# Lab notebook: a two-helix minibinder against a NERD domain-containing protein

The target is a NERD domain-containing protein from Eubacteriales; the name NERD stands for nuclease-related domain. The chain modelled here may be one domain of it.

Target sequence: MIDEVKDDLPELLNHITTLKKSSWDKQKREYMCESKMKVINFDKIPKAYNRGKGWSILPKSNDALYIDVKGQWYFIEFKNGSINSGEIYKKLFDSIVMLLDEKIIPDIQFVRDNINYILVYNSNKYGKVANYPARESIYRYTFERAEEEEKLFDIDKFEQYLFKATHTYTPSLFVKNFILPKEREEGIAVEN

The binder is a minibinder of 63 residues, two helices joined by a short serine- and glycine-rich loop.

Starting design: MERLERRLERLLRRLERLEREYERARSSGSSSEDELDRLAREILRVRTRAHIVINRIKFARAQ

Modelled complex:
Amino acid sequence: MIDEVKDDLPELLNHITTLKKSSWDKQKREYMCESKMKVINFDKIPKAYNRGKGWSILPKSNDALYIDVKGQWYFIEFKNGSINSGEIYKKLFDSIVMLLDEKIIPDIQFVRDNINYILVYNSNKYGKVANYPARESIYRYTFERAEEEEKLFDIDKFEQYLFKATHTYTPSLFVKNFILPKEREEGIAVEN
Amino acid sequence: MERLERRLERLLRRLERLEREYERARSSGSSSEDELDRLAREILRVRTRAHIVINRIKFARAQ
């Protein structure tokens, strides 16, 4: 086992892209995120995993994976349309299984200690803001400015047995709570 | 085990060099946006590889 350590980044993790590209919604032809922050294109992992196996139905995956300067891992899913919790769950479970099977992560305890999950959803479809008609724009504006995370889709239960932390963010909260802090951290690491 | 540790050391040294190169390019203002993009991609790639090696060292030590 020790003598078989791969020298190169595994094929599963070779595809670097940006958050912006990972956030593309084909149906509405729009990006959920404008950041050019570099991430691993997790969406390419199922095909790479299937190489040599020949399966016709591939595992699912999240959209992006980010490993920050402190060694914390982030699974990131962008969903601009309707959200099916079962589909979200399949994606995160298949992602974990592929990483375990490829020995990229050692065990479930690593997930509990080091892997965070983020779902970025459309605030016009879900949450408090979605319940206000456009003609009541002052109330809609007020709720958007509150910038409080809502725990949606029953995802926060996974903090009890799977992930270190989970988040359900609007695009605005994703910028504030993830993108800006991580871009700042990247600047600090480079100054070394 | 020692091979993994030497590989990690090489990866961490490479990461440090890339981070310094990126900072020089960014602060000088003389580098193109394409060069900064290339460096940022390589930094993430090397950092990711380092963490995979760290995990493999931890796995080997548990046995």

Every structure and every outcome below is a computed prediction; nothing has been measured in an assay.

In the starting model, helix 2 lies across the target. Its L44 rests against the target's I16, K38, V39 and Y66, a mostly nonpolar patch on the strands. D37 forms a salt bridge with the target's K38, and R47 forms another with the target's E186 while hydrogen-bonding to the backbone of I67. T48, R49 and I52 face the target loop around D8, L9 and P10, H51 touches the target's I67 and G71, and N55 reaches the target's F110. This design is the first baseline, and each variant is compared with the best design so far.

## 1. E23->I, D37->L, I52->A

This variant makes three substitutions, one in helix 1 (E23->I) and two in helix 2 (D37->L, I52->A). Together they are predicted to weaken binding by a large margin, so the baseline stays. In the baseline, E23 has no steady target contact, D37 pairs with the target's K38, and I52 sits against the target's P10 and I104. The variant's binding pose is too uncertain to compare contacts. Leucine cannot form the salt bridge to K38, which may contribute, but the three changes cannot be separated.

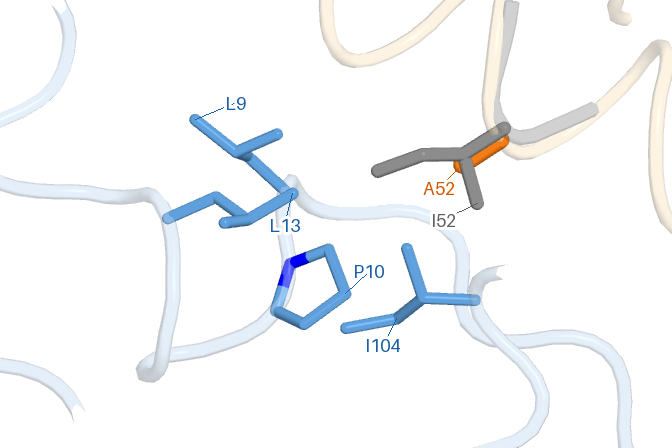
Close-up of I52->A, with the variant laid onto the earlier design's pose; old side chain gray, new one orange, and target residues L9, P10, L13 and I104 blue. In every panel, a dashed line is a polar contact in that particular model; the text follows the consensus of the predictions, so the two can differ.

## 2. A40->Y

A single substitution in helix 2, A40->Y, is expected to reduce affinity, and the baseline is kept. A40 is a small residue resting against the target's K38. Y40 still touches K38 and adds the target's I188, but the pose shifts: L44 loses the target's V39, R47 loses D68, and T48 loses L9. Tyrosine is much larger than alanine, so the likely reading is that its bulk disturbs a close fit.

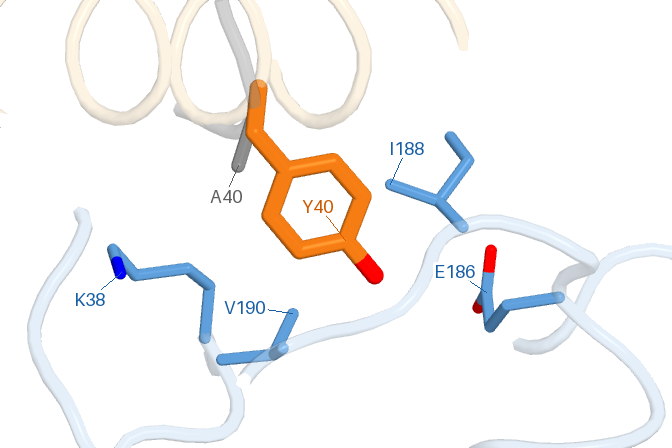
Close-up of A40->Y, with target residues K38, E186, I188 and V190.

## 3. E23->R

Here E23->R reverses a charge in helix 1. The variant is predicted to strengthen binding and becomes the new baseline. Neither E23 nor R23 has a steady target contact, so the contacts at this position do not explain the gain. Elsewhere, R47 adds the target's I67 and F59 adds K103, while T48 loses L9. One tentative reason is charge: the target's nearby tail carries the acidic E191, which should tolerate a positive residue better than a negative one.

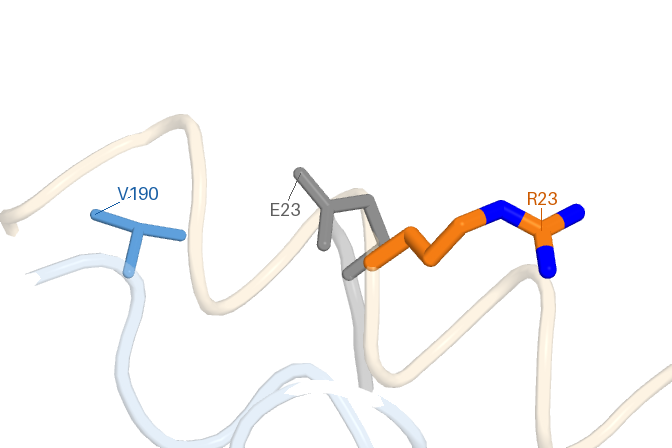
Close-up of E23->R, with target residue V190.

## 4. R26->A, D37->R, R47->L

This variant combines R26->A near the end of helix 1 with D37->R and R47->L in helix 2. The set is expected to reduce affinity greatly, and the baseline holds. In the baseline, R26 hydrogen-bonds to the backbone of the target's G187 and I188, D37 pairs with K38, and R47 binds the backbone of I67 and forms a salt bridge with E186. No reliable pose emerges for the variant. Plain charge chemistry offers a reason: D37->R sets positive against positive K38, and R47->L gives up the charge that pairs with E186. The share of each change remains unknown.

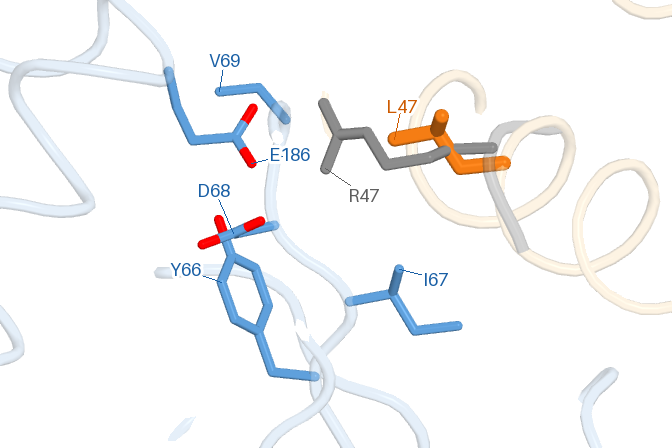
Close-up of R47->L, with the variant laid onto the earlier design's pose and target residues Y66, I67, D68, V69 and E186.

## 5. R41->T

In helix 2, R41->T is predicted to leave binding about unchanged, so it is not carried forward. R41 lies along the target's I16 but places its positive charge close to that of K38. T41 keeps the I16 contact and hydrogen-bonds to K38. The pose shifts, with R45 and R49 gaining contacts to the target's loop while R26, R47 and T48 each lose one. Relief from like charge may roughly offset the loss of a longer side chain.

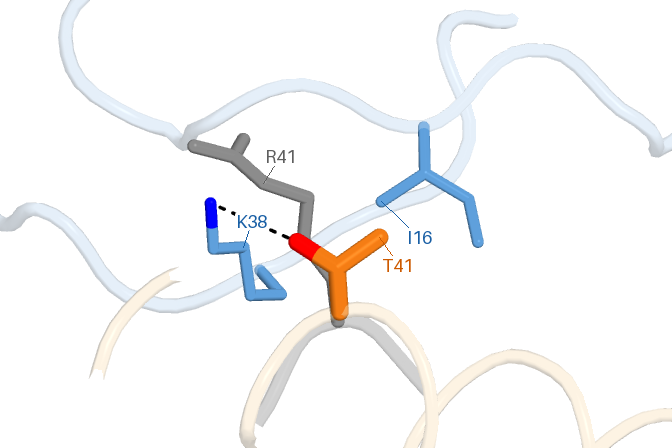
Close-up of R41->T, with target residues I16 and K38.

## 6. H51->Y

The substitution H51->Y, also in helix 2, is expected to make no real difference to affinity, and the baseline remains. H51 touches the target's I67 and G71. Y51 keeps both and adds hydrogen bonds to the backbone of V69 and G71. Both side chains are aromatic rings with polar atoms, which probably explains why one can stand in for the other, though the added hydrogen bonds bring no predicted gain.

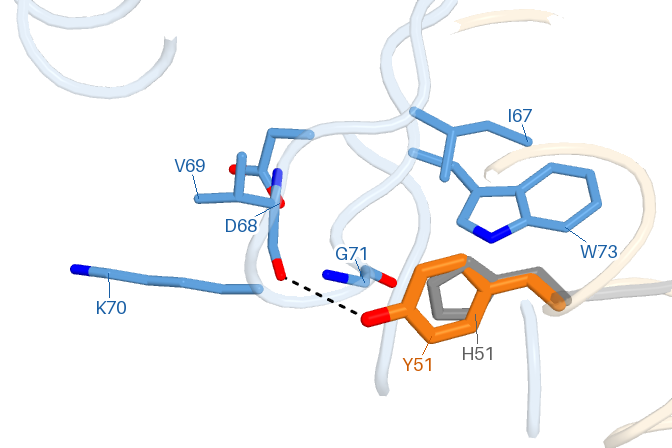
Close-up of H51->Y, with target residues I67, D68, V69, K70, G71 and W73.

## 7. R56->H

Toward the end of helix 2, R56->H is predicted to weaken binding, and the variant is set aside. R56 rests against the target's P10; H56 leaves it and hydrogen-bonds to the backbone of K103 instead. R23 gains contacts with the target's V190 and E191, but R26, T48 and F59 each lose one. Histidine is shorter than arginine, so lost reach toward P10 is a plausible cause.

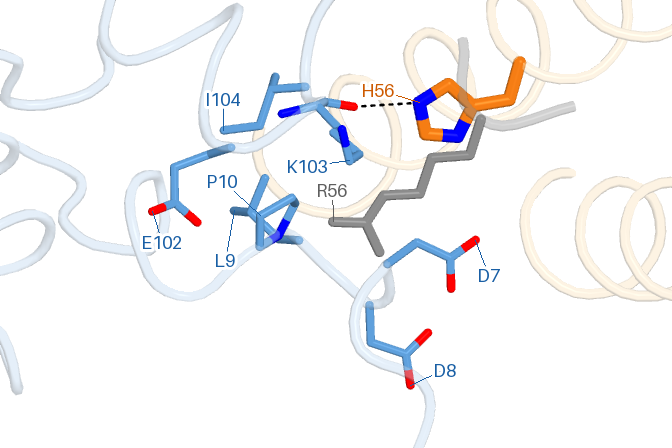
Close-up of R56->H, with target residues D7, D8, L9, P10, E102, K103 and I104.

## 8. I52->V

I52->V trims one carbon from a helix 2 side chain. Predicted binding stays level, and the baseline is unchanged. I52 sits among the target's P10, L13 and I104, while V52 touches L9 and I104. The new residue is still nonpolar and only slightly smaller, which likely explains why the same greasy pocket accepts it.

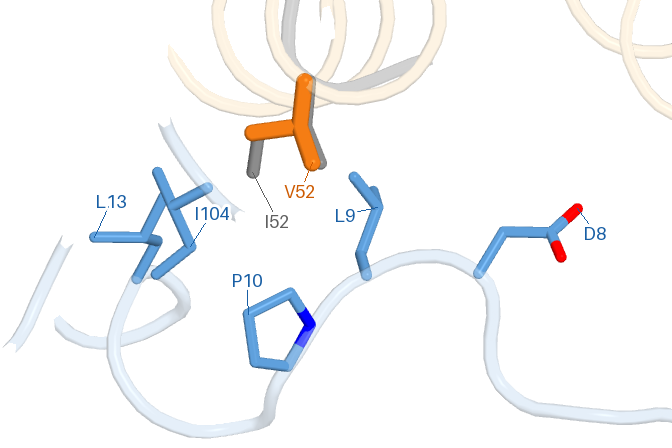
Close-up of I52->V, with target residues D8, L9, P10, L13 and I104.

## 9. E19->R, L44->F, T48->V

Three substitutions arrive together: E19->R in helix 1, and L44->F and T48->V in helix 2. The variant is predicted to strengthen binding and becomes the new baseline. E19 has no steady target contact, whereas R19 lies against the target's A189 and V190. F44 keeps all of L44's contacts (I16, K38, V39 and Y66) and adds I40. V48 holds on to I40 and I67 and exchanges L13 for L9. The pose also shifts, bringing Y22 and R23 onto the target's V190, while R26, A40 and R47 each give up a contact. More nonpolar surface against a nonpolar patch is a reasonable explanation, but no single change can be credited.

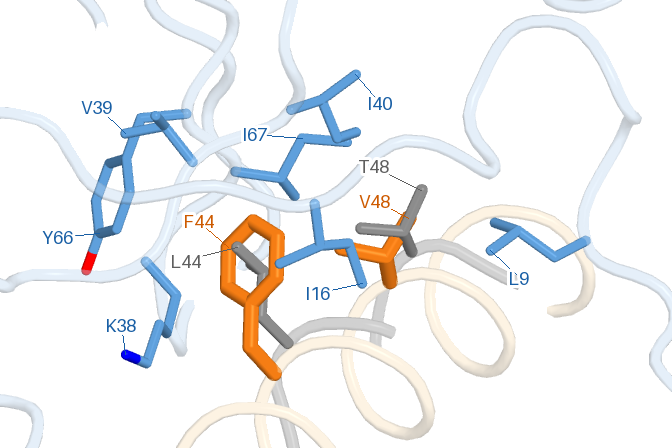
Close-up of L44->F and T48->V, with target residues L9, I16, K38, V39, I40, Y66 and I67.

## 10. R49->Y

With R49->Y in helix 2, affinity is expected to stay about the same, and the baseline is retained. R49 hydrogen-bonds to the backbone of the target's D7 and lies against L9. Y49 loses that hydrogen bond but spreads over D7, D8, L9 and P10, while V48 loses I40. Broader ring contact may simply make up for the missing hydrogen bond.

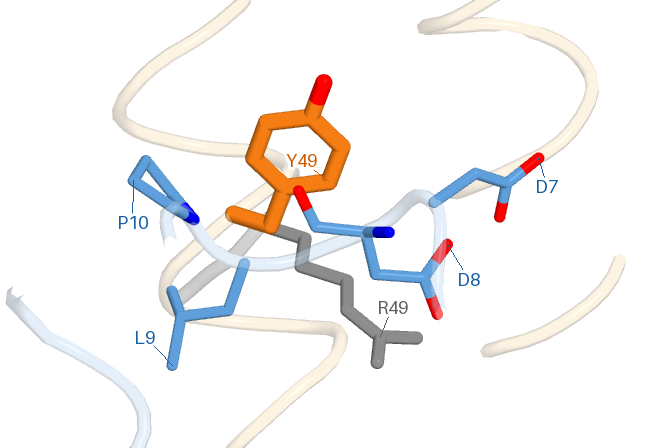
Close-up of R49->Y, with target residues D7, D8, L9 and P10.

## 11. D37->W, R47->F, V53->L

All three substitutions, D37->W, R47->F and V53->L, fall in helix 2. This variant is predicted to weaken binding severely, and the baseline stands. D37 and R47 hold salt bridges to the target's K38 and E186, while V53 has no steady target contact. The variant's pose is not dependable enough to read. Tryptophan and phenylalanine carry no charge, so both salt bridges would be lost, a likely but unisolated cause.

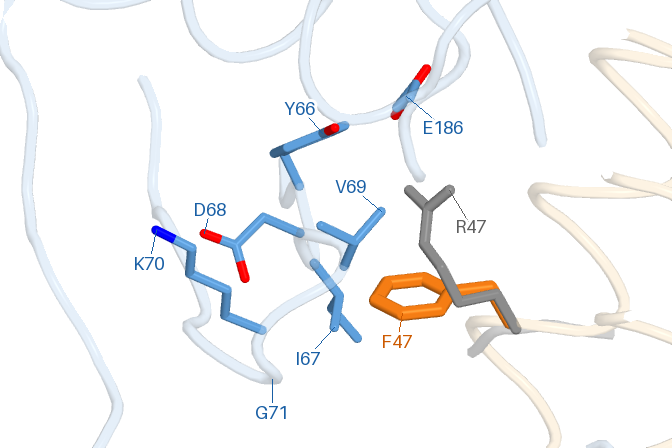
Close-up of R47->F, with target residues Y66, I67, D68, V69, K70, G71 and E186.

## 12. R45->M

The helix 2 substitution R45->M is predicted to be neutral, so R45 stays in the baseline. R45 touches the target's L9 and I16 and hydrogen-bonds to N14. M45 keeps only L9, and H51 gains a hydrogen bond to the backbone of D68. Methionine is long and nonpolar, which suits L9 and may be enough here.

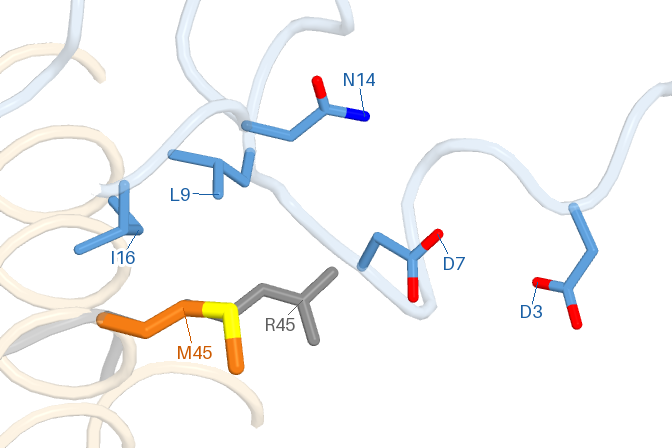
Close-up of R45->M, with target residues D3, D7, L9, N14 and I16.

## 13. F59->A

Near the end of helix 2, F59->A is expected to leave affinity where it was; the baseline does not change. F59 rests against the target's P106, and the much smaller A59 has only a marginal contact there. R45 also loses L9. The likely inference is that this ring adds little to the predicted interface.

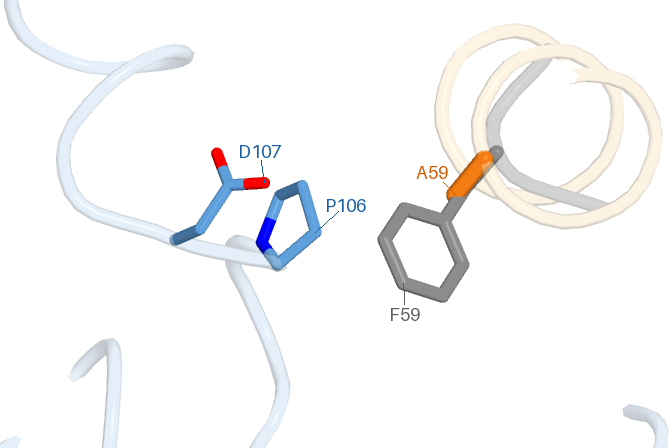
Close-up of F59->A, with target residues P106 and D107.

## 14. R23->K, R47->K, V53->I

This variant pairs two arginine-to-lysine substitutions, R23->K in helix 1 and R47->K in helix 2, with V53->I. Predicted binding is essentially unchanged, and the baseline carries on. K23 stays beside the target's V190 and E191, trading a backbone hydrogen bond at V190 for a salt bridge with E191. K47 keeps every contact of R47, including the salt bridge with E186. Position 53 has no steady target contact either way. Preserved positive charge is the probable reason the set is tolerated.

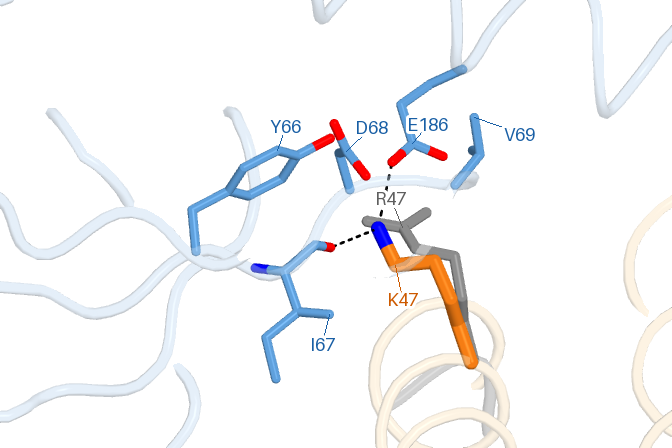
Close-up of R47->K, with target residues Y66, I67, D68, V69 and E186.

## 15. R7->Q, L11->I, V48->Y

Two substitutions in helix 1, R7->Q and L11->I, accompany V48->Y in helix 2. The combination is expected to reduce affinity by a large margin, and the baseline stays in place. Q7 gains hydrogen bonds to the target's D7 and to the backbone of V5, and I11 makes only slight contact with D7. V48 nestles against the target's L9, I40 and I67; Y48 loses I40 and turns to D8 and P10. The pose shifts, and R19 leaves A189 and V190. Tyrosine may be too large for the space valine fills, although the three changes are not separated.

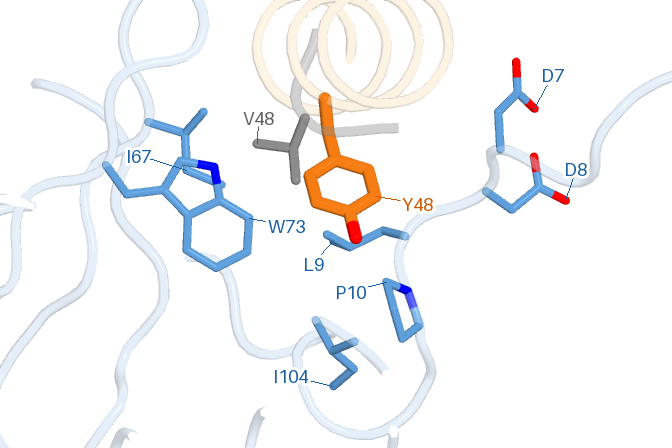
Close-up of V48->Y, with target residues D7, D8, L9, P10, I67, W73 and I104.

## 16. R41->F

R41->F is a lone substitution in helix 2, and it is predicted to weaken binding greatly. The baseline keeps R41. Both residues touch the target's I16, and F41 removes the like charge near K38. R45 loses its contacts with L9 and N14. These differences do not account for so large a drop, since R45->M also gave up the N14 hydrogen bond without a predicted cost. A bulky nonpolar ring beside charged K38 may be a poor match, but that is only a guess.

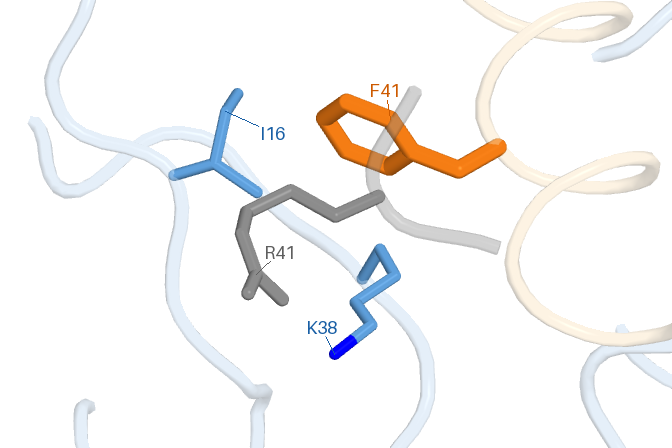
Close-up of R41->F, with target residues I16 and K38.

## 17. R49->A

R49->A returns to a helix 2 position already tried as tyrosine. Affinity is again expected to hold steady, and the baseline is unaltered. R49's hydrogen bond to the backbone of the target's D7 disappears, yet A49 still touches D8 and L9, and L11 gains D8. Since a large ring and a small methyl group both do as well as arginine, this position probably carries little of the predicted affinity.

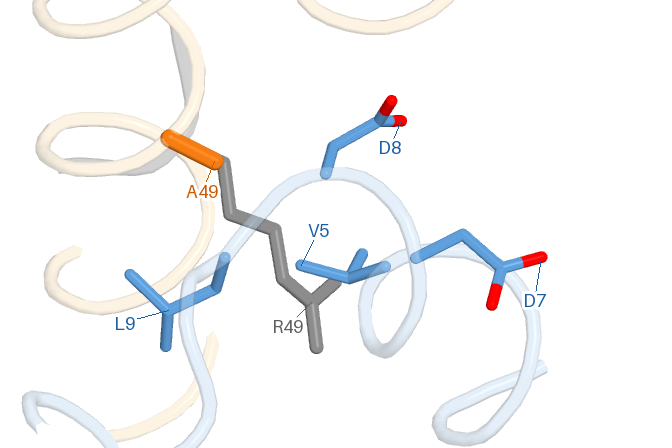
Close-up of R49->A, with target residues V5, D7, D8 and L9.

## 18. R20->D, F44->A, H51->R

The last variant joins R20->D in helix 1 to F44->A and H51->R in helix 2. It is predicted to weaken binding, and the baseline is not replaced. Position 20 has no steady target contact before or after. A44 keeps the target's I16 and K38 but loses V39, I40 and Y66. R51 forms a salt bridge with E186 and touches I67, D68 and V69, giving up K70 and G71. The pose shifts, and helix 1 loses contacts at A189 and V190. The small alanine leaves much of the nonpolar patch uncovered, a likely contributor within an unseparated set.

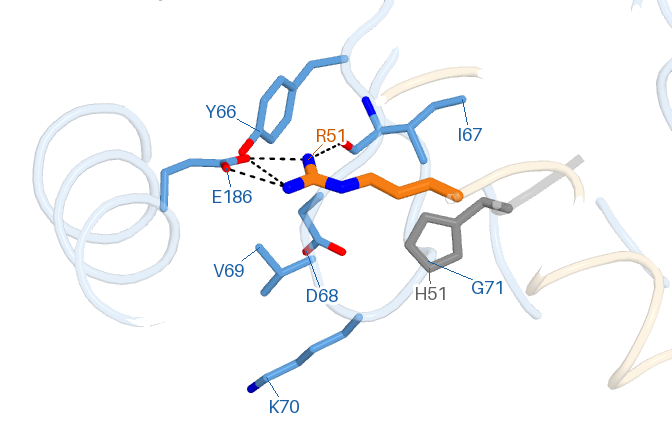
Close-up of H51->R, with target residues Y66, I67, D68, V69, K70, G71 and E186.

## The best design

The overall best is the variant from trial 9, which carries E19->R, E23->R, L44->F and T48->V. It is predicted to bind far more strongly than the starting design.

Final design: MERLERRLERLLRRLERLRREYRRARSSGSSSEDELDRLAREIFRVRVRAHIVINRIKFARAQ

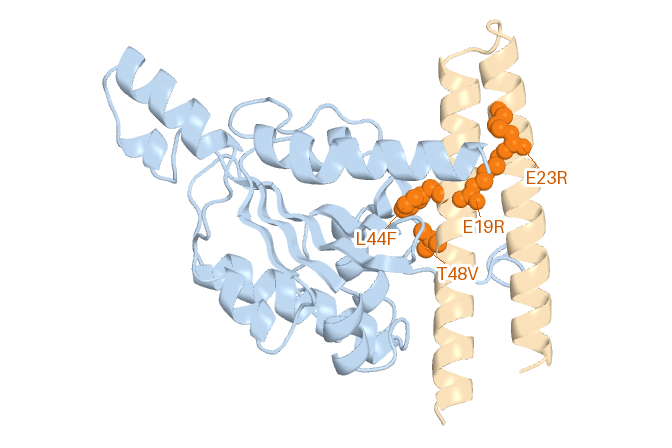
The whole final complex, target pale blue and binder pale orange, with the side chains that differ from the start shown as orange spheres.

## What this target wants from a binder

The predictions favor a helix 2 that lays nonpolar side chains over the target's strands and holds charged partners at the edges. At position 44, a large nonpolar residue suits the patch formed by I16, V39, I40 and Y66. Phenylalanine belongs to the best design, and alanine appears only in a weaker set. Position 48 favors a compact side chain such as valine; tyrosine there was part of a much weaker combination.

Charge appears to matter at two places. Position 47 favors a positive residue, arginine or lysine, opposite the target's E186. Position 37 favors aspartate opposite the target's K38. Uncharged replacements at 47, and every replacement at 37, came in variants that lost a reliable pose, but always alongside other changes, so these lessons remain probable rather than isolated.

In helix 1, a positive residue at 23 is favored over glutamate, and this gain was tested alone. R19 sits well beside the target's A189 and V190, though its own share of the gain is unknown.

The clearest things to avoid come from single substitutions: tyrosine at 40, where alanine fits; phenylalanine at 41, where arginine and threonine are both accepted; and histidine at 56, where arginine does better. Positions 45, 49, 51, 52 and 59 each accepted at least one replacement with little predicted change, so they offer room to adjust other properties. Position 51 still calls for care, because arginine there came in a weaker set.